# Side-chain chemistry of a minibinder against a Toprim domain-containing protein

Arginine-rich surfaces pose a chemical problem: their charged groups are costly to strip of water, yet a binder must come close enough to pack against the nonpolar atoms between them. The target here, a Toprim domain-containing protein, presents such a surface across its helices and loops.

Target sequence: MVAPIRRRFPAHMRNPRIDLYTRKMERATRIFEDLQEQSDAGVPIIVEGRRDEAALRKLGIKGTVLCLKATGEPRFRFIERLDGSKRAILLTDFDREGGELGTWLYQELSYRGILADNQVWRKIRGLARTEVRSVEELPSFVRALEIRSKGLRP

The starting design is a three-helix minibinder of 92 residues: SKEKIKKLKKIKKELKSLIKEFKKELKERKKEMKKKGPTKELEKEIENVEGFLVVMKDLLFQIKQALKNGDDDEESLEELIETYEDIEEMLQ

The two are predicted to dock like this:
Amino acid sequence: MVAPIRRRFPAHMRNPRIDLYTRKMERATRIFEDLQEQSDAGVPIIVEGRRDEAALRKLGIKGTVLCLKATGEPRFRFIERLDGSKRAILLTDFDREGGELGTWLYQELSYRGILADNQVWRKIRGLARTEVRSVEELPSFVRALEIRSKGLRP
Amino acid sequence: SKEKIKKLKKIKKELKSLIKEFKKELKERKKEMKKKGPTKELEKEIENVEGFLVVMKDLLFQIKQALKNGDDDEESLEELIETYEDIEEMLQ
């Protein structure tokens, strides 16, 4: 017996748009909680500029943030400020140039025996892909996810 | 990775087919509403179809951009795949 094909949109289903944004918000929350835990444990975060640092402060990051481009110093002097650190988290811009800078930082820190972490960067870029180009934009991105997860328009 | 790119190409085809199907489902339900008037059940069905169309069209656009631009970040590709899996789960 051939039953007719029924397209089911059950009444108990949450609005698909809200459900999807809720899932994205949950992923974002886990990423920033992990970042906050590492920062609270004393792991310095490397960003490109002071606006990126300010954005992290809005997201609740209280630990050390080092701005690669804030003073115009040569890169080797910036790296020297990390002497004695065991780990660092790399959060450069999320575009191609930022990725290349992050790769360079990873290699330089590795030569100095510093364990560089680019996993937070990769997770954020994956989640925010086309909506965010820099750390500076992350608070607005998170706010937009929150608004959309509640069924409102940002 | 080449494996994720291959999967995304398959997902792209599946999304195009689903979008076409859901556009037809939407059109039929809107026609029914016009003919027979609204009910809470029919309004909810239309809302859900419209919601799926929005998320599927957005995902399709993002996948097309990833395949065109050669975005090779494993986490970016995995997020697109996961988003499709979320949609699949909601359809079950």
């Amino acid at each position: 017996m051939v039953a007719p094909i029924r397209r089911r949109f059950p009444a108990h289903m949450r609005n698909p748009r809200i459900d999807l944004y809720t899932r994205k918000m949950e992923r974002a929350t886990r990423i920033f909680e992990d970042l906050q835990e590492q920062s609270d444990a004393g792991v310095p975060i490397i960003v490109e500029g002071r606006r990126d640092e300010a954005a992290l402060r809005k997201l609740g990051i209280k630990g050390t943030v080092l701005c690669l481009k804030a003073t115009g110093e040569p890169r080797f002097r910036f790296i020297e400020r990390l002497d004695g650190s065991k780990r660092a988290i790399l959060l450069t811009d999320f575009d191609r140039e930022g990725g290349e800078l992050g790769t360079w930082l990873y290699q330089e820190l590795s030569y100095r025996g510093i364990l560089a972490d680019n996993q937070v960067w990769r997770k954020i870029r994956g989640l925010a892909r086309t909506e965010v180009r820099s750390v500076e934009e992350l608070p607005s991105f998170v706010r937009a996810l929150e608004i959309r997860s509640k069924g409102l328009r940002p | 990775s080449k494996e994720k790119i291959k999967k995304l190409k398959k997902i792209k085809k599946e999304l195009k087919s689903l979008i076409k199907e859901f556009k037809k489902e939407l059109k039929e339900r809107k026609k029914e509403m016009k003919k027979k008037g609204p009910t809470k059940e029919l309004e909810k069905e239309i809302e859900n179809v419209e919601g799926f169309l929005v998320v599927m069209k957005d995902l399709l656009f993002q996948i097309k951009q990833a395949l065109k631009n050669g975005d090779d970040d494993e986490e970016s590709l995995e997020e697109l795949i996961e988003t499709y899996e979320d949609i699949e789960e909601m359809l079950q």

All structures and binding outcomes here are model predictions, not assay measurements. Each mutant is built on and compared with the template, the best design so far. Substitutions always refer to the binder.

## Helix 2 and the facing arginines

Q65D replaces a helix 2 glutamine that has no lasting target contact. Calculations indicate that it disfavors complex formation, and the starting design remains the template. Asp65 forms a salt bridge with target Arg125, but the binder shifts, its Asp73 loses that arginine, and its Val55 leaves target Arg17. The rearrangement may cost more than the new contacts return.

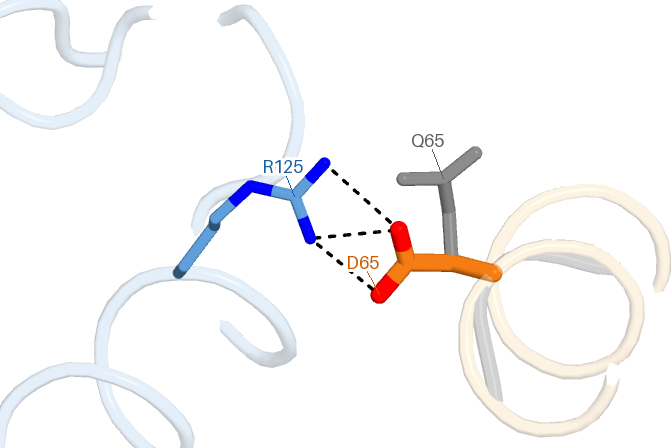
Q65D near target Arg125, with the old binder laid onto the new pose; close-ups show old side chains in gray, new ones in orange and target residues in blue. In every panel, a dashed line is a polar contact in that particular model; the discussion ignores those that don't recur across predictions.

G51D/D58I alters two helix 2 residues: Gly51, which grazes target Pro16 and Arg17, and Asp58, which has no regular partner. The pair is a predicted gain for binding and enters the template. Asp51 packs against both target residues, pairs with the charge of Arg17 and hydrogen-bonds to target Asn15, while Ile58 meets target Leu20. Charge pairing and nonpolar burial may both contribute, but neither substitution is tested alone.

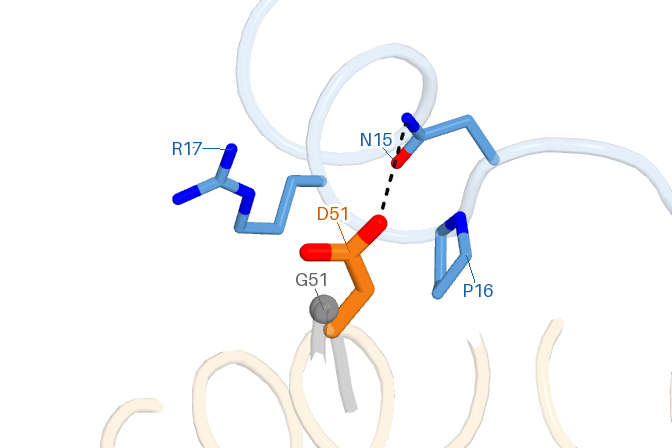
G51D with target Asn15, Pro16 and Arg17.

Q65D is next made on this template, where Gln65 brushes target Arg129 and Thr130. With it included, the binder is expected to outbind the template, so it is carried forward. Asp65 bridges target Arg125 and Arg129, while binder Asp71 gives up Arg125. The same substitution thus has opposite outcomes in two backgrounds, perhaps because G51D/D58I seats the helix where Asp65 can reach both arginines.

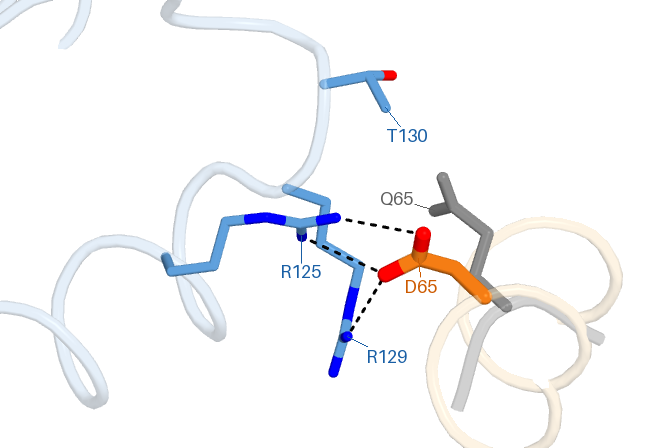
Q65D with target Arg125, Arg129 and Thr130.

## The connecting loop and flanking helices

D73F replaces an aspartate in the loop before helix 3 that rests against target Lys123. When it is modeled, the complex is destabilized, and Asp73 stays. Phe73 lies against target Gln119, Arg122 and Lys123, but binder Ser76 and Glu79 lose their polar bonds to target Arg27. An aromatic ring probably gains too little among such polar neighbors to compensate.

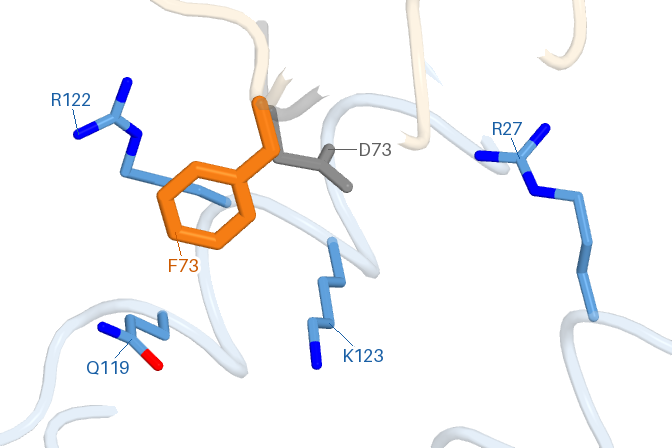
D73F with target Arg27, Gln119, Arg122 and Lys123.

F22E/E75W replaces Phe22 of helix 1, which contacts target Arg7 and Phe9, and Glu75 of helix 3, which pairs with target Arg30. This mutant is predicted to bind far worse and is set aside. The model cannot place it reliably, so its contacts are unknown. Lost aromatic packing, a lost salt bridge or the tryptophan's bulk could each be responsible.

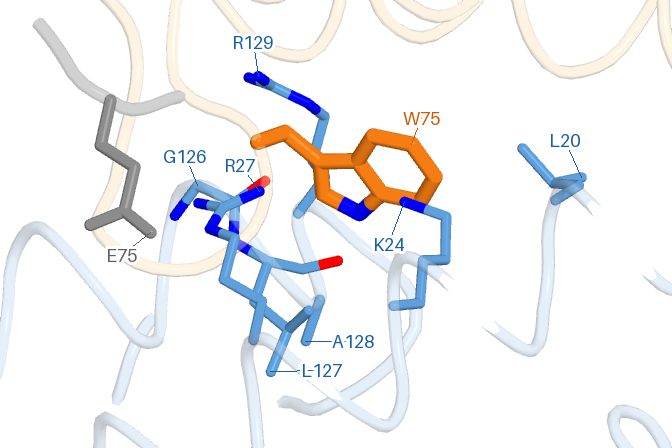
E75W laid onto the earlier design's pose, near target Lys24, Arg27, Gly126 and Arg129.

S76L changes a helix 3 serine that hydrogen-bonds to target Arg27. By calculation it disfavors complex formation, and the template stands. Leu76 touches Arg27 but cannot make that hydrogen bond, and binder Asp65 loses its bridge to target Arg125. A small polar side chain seems better suited here.

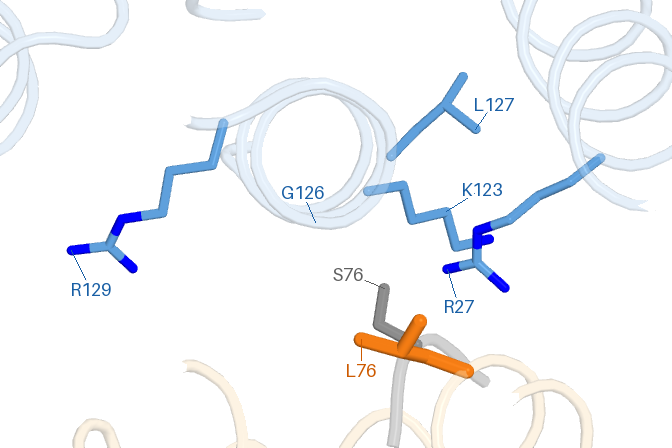
S76L with target Arg27, Lys123, Gly126, Leu127 and Arg129.

## Around the target's N-terminal segment

E32W/V55S replaces Glu32 of helix 1, paired with target Arg6, and Val55 of helix 2, nestled among target Pro16, Arg17 and Leu20. The combination is a large predicted loss for binding and is dropped. No dependable binding geometry emerges. Serine may cover the nonpolar patch poorly, but its effect cannot be separated from that of the tryptophan.

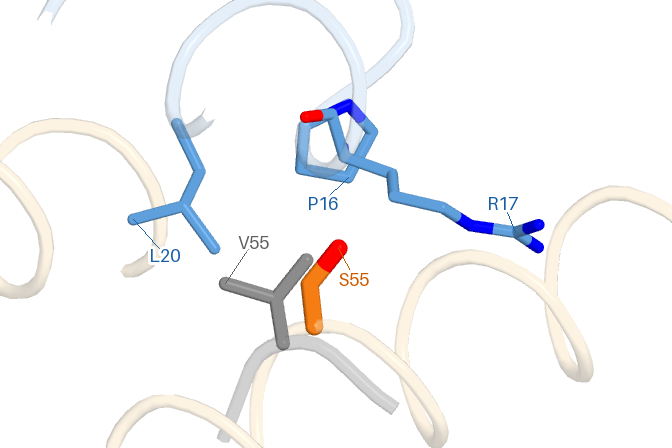
V55S with target Pro16, Arg17 and Leu20.

D51E/F52I changes neighbors on helix 2: Asp51 engages target Pro16 and Arg17, and Phe52 covers target Phe9, Met13 and Pro16. With both included, the binder is expected to track the template closely, and neither is kept. Glu51 preserves the Arg17 salt bridge, and Ile52 still reaches Phe9 and Met13. Conserving charge and nonpolar character is apparently enough.

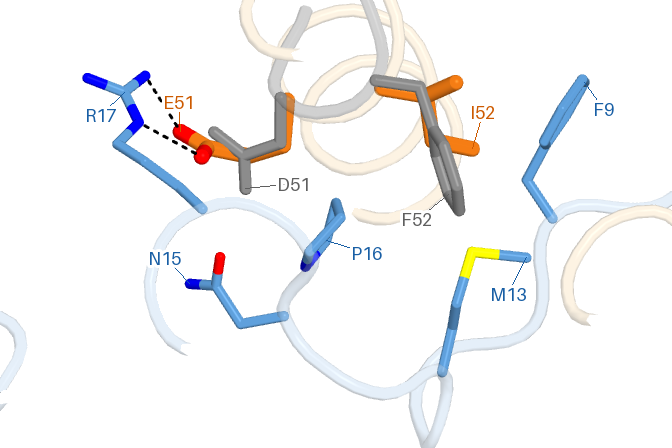
D51E/F52I with target Phe9, Met13, Asn15, Pro16 and Arg17.

E25D shortens a helix 1 glutamate paired with target Arg7. When it is modeled, the complex is essentially unaffected, and Glu25 stays. Asp25 only skims target Arg6 and Arg7, suggesting that the original salt bridge contributes little.

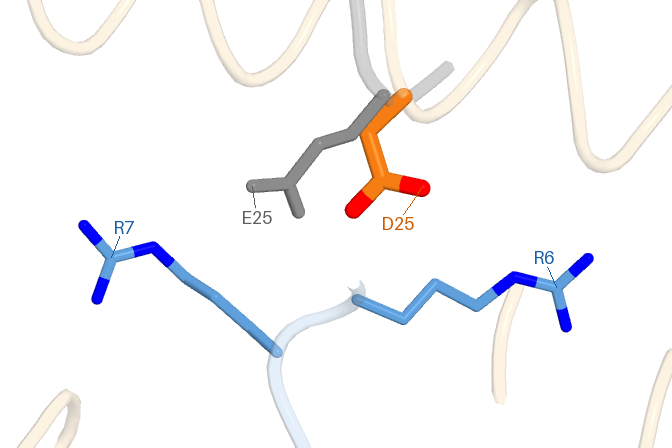
E25D with target Arg6 and Arg7.

N48M replaces a helix 2 asparagine lying against target Phe9. The mutant is predicted to bind about as well and is not adopted. Met48 retains Phe9 and also reaches target Pro16, so additional nonpolar contact does not necessarily improve a design.

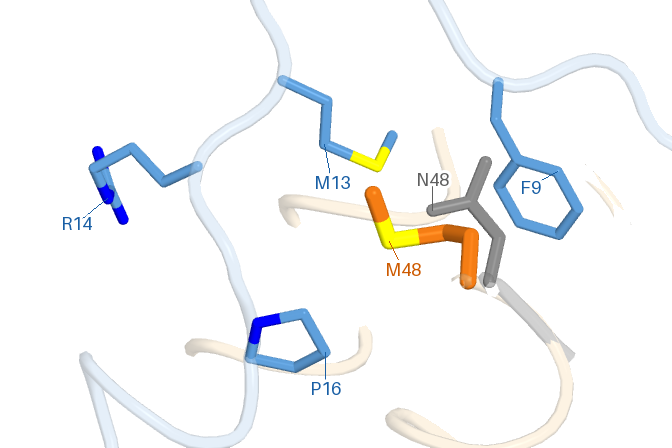
N48M with target Phe9, Met13, Arg14 and Pro16.

F52N/D86Y replaces Phe52, which covers target Phe9, Met13 and Pro16, and Asp86 of helix 3, which pairs with target Arg23 near the like charge of target Asp19. Calculations indicate that it strongly disfavors complex formation, and it is discarded. Asn52 hardly reaches Met13 and Pro16, while Tyr86 trades the salt bridge for a hydrogen bond to Asp19. Given the tolerated Ile52 mutant, lost nonpolar cover is a plausible cause, though D86Y may share responsibility.

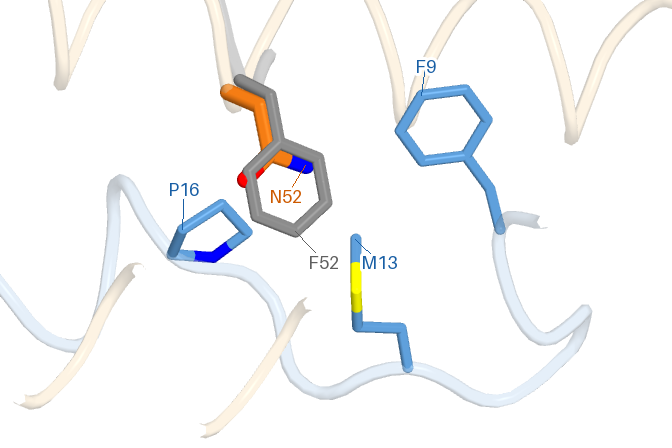
F52N with target Phe9, Met13 and Pro16.

F22L changes the helix 1 ring that contacts target Arg7 and Phe9. It is computed to be binding-neutral, and Phe22 stays. Leu22 keeps the Arg7 contact, while binder Leu91 now meets Phe9. An aromatic ring therefore seems dispensable when leucine takes its place.

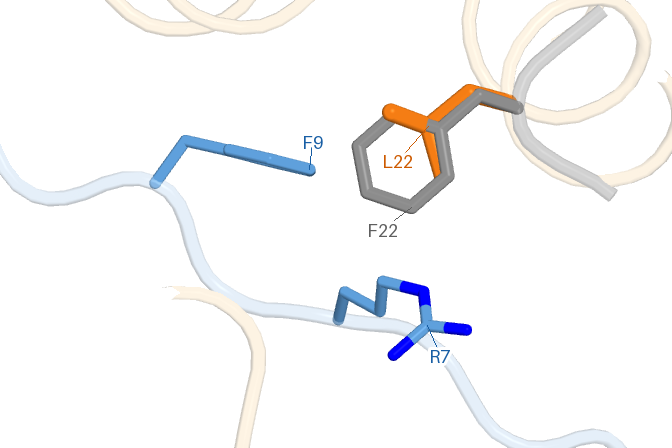
F22L with target Arg7 and Phe9.

L42F enlarges a helix 2 leucine in glancing contact with target Arg6. A binder carrying it is predicted to match the template closely, so Leu42 remains. Phe42 engages Arg6 no more than leucine does, consistent with a peripheral position.

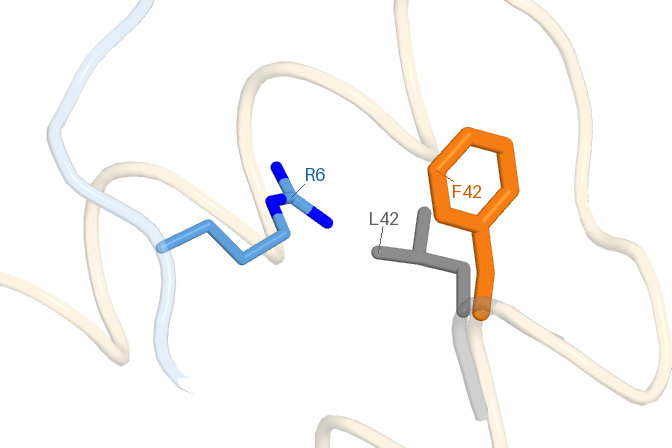
L42F with target Arg6.

## The outer arginines and the target's Arg129 loop

E32R/E75M replaces Glu32 and Glu75, which pair with target Arg6 and Arg30, respectively. In the model the complex is destabilized, and both glutamates stay. Arg32 puts positive charge beside Arg6, which also loses its bridge to binder Glu45, while Met75 leans on target Arg27. Poorer charge complementarity is the likely cause, at either site or both.

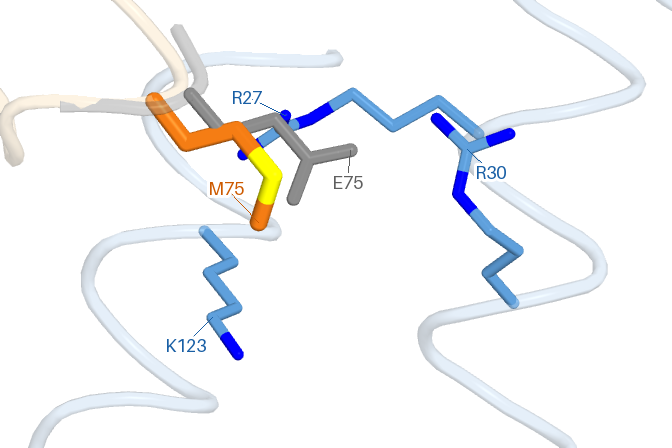
E75M with target Arg27, Arg30 and Lys123.

F61Y adds a hydroxyl to a helix 2 ring resting on target Thr130. The mutant is expected to bind about as well, leaving the template unchanged. Tyr61 hydrogen-bonds to Thr130, which may merely replace bonds that both groups otherwise make with water.

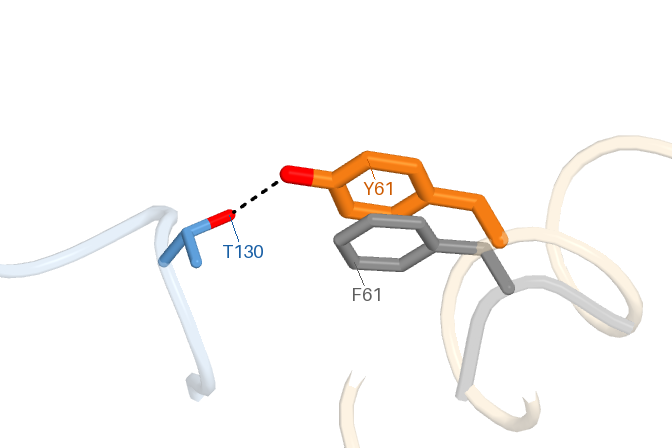
F61Y with target Thr130.

Q62E changes a helix 2 glutamine lying along target Arg129. Calculations indicate that it favors complex formation, and it joins the template. Glu62 keeps that contact and adds a salt bridge to target Lys24, while binder Glu79 moves its own from target Arg27 to Arg23. The benefit probably comes from adding a complementary charge with little change in shape.

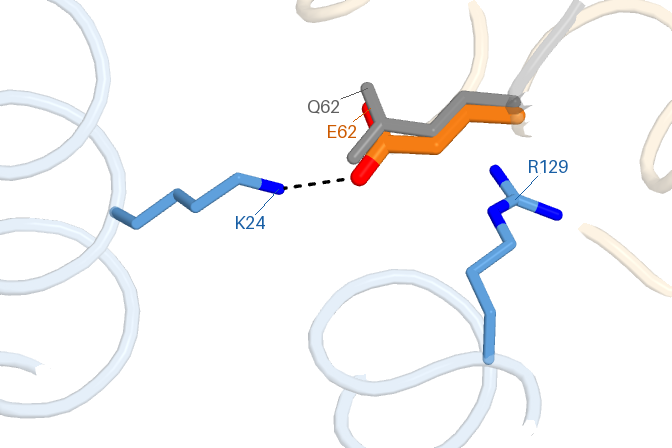
Q62E with target Lys24 and Arg129.

## The interface as a whole

The best design carries G51D/D58I/Q62E/Q65D, all on helix 2, and is predicted to bind far better than the starting design, with a confidently modeled interface.

Final sequence: SKEKIKKLKKIKKELKSLIKEFKKELKERKKEMKKKGPTKELEKEIENVEDFLVVMKILLFEIKDALKNGDDDEESLEELIETYEDIEEMLQ

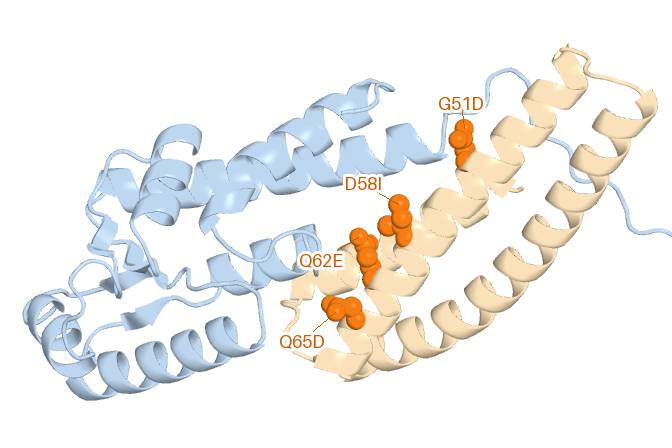
The final complex, with the target in pale blue, the binder in pale orange and the side chains that differ from the start as orange spheres.

The predictions favor a nonpolar center flanked by well-placed carboxylates. Hydrophobic side chains at binder positions 52, 55 and 58 cover target Phe9, Met13, Pro16 and Leu20, while an acid at 51 meets target Arg17; the evidence for these positions comes from paired substitutions. Position 22 accepts phenylalanine or leucine. Single substitutions support binder Glu62 against target Lys24 and, once G51D/D58I is present, binder Asp65 against target Arg125 and Arg129.

The predictions disfavor bulky nonpolar residues at binder positions 73 and 76, as well as the paired substitutions that remove acids from 32, 75 or 86. The largest computed losses combine such a removal with a polar replacement at 22, 52 or 55. A new design should therefore keep the nonpolar patch covered and add negative charge where it can reach a target cation without displacing the binder.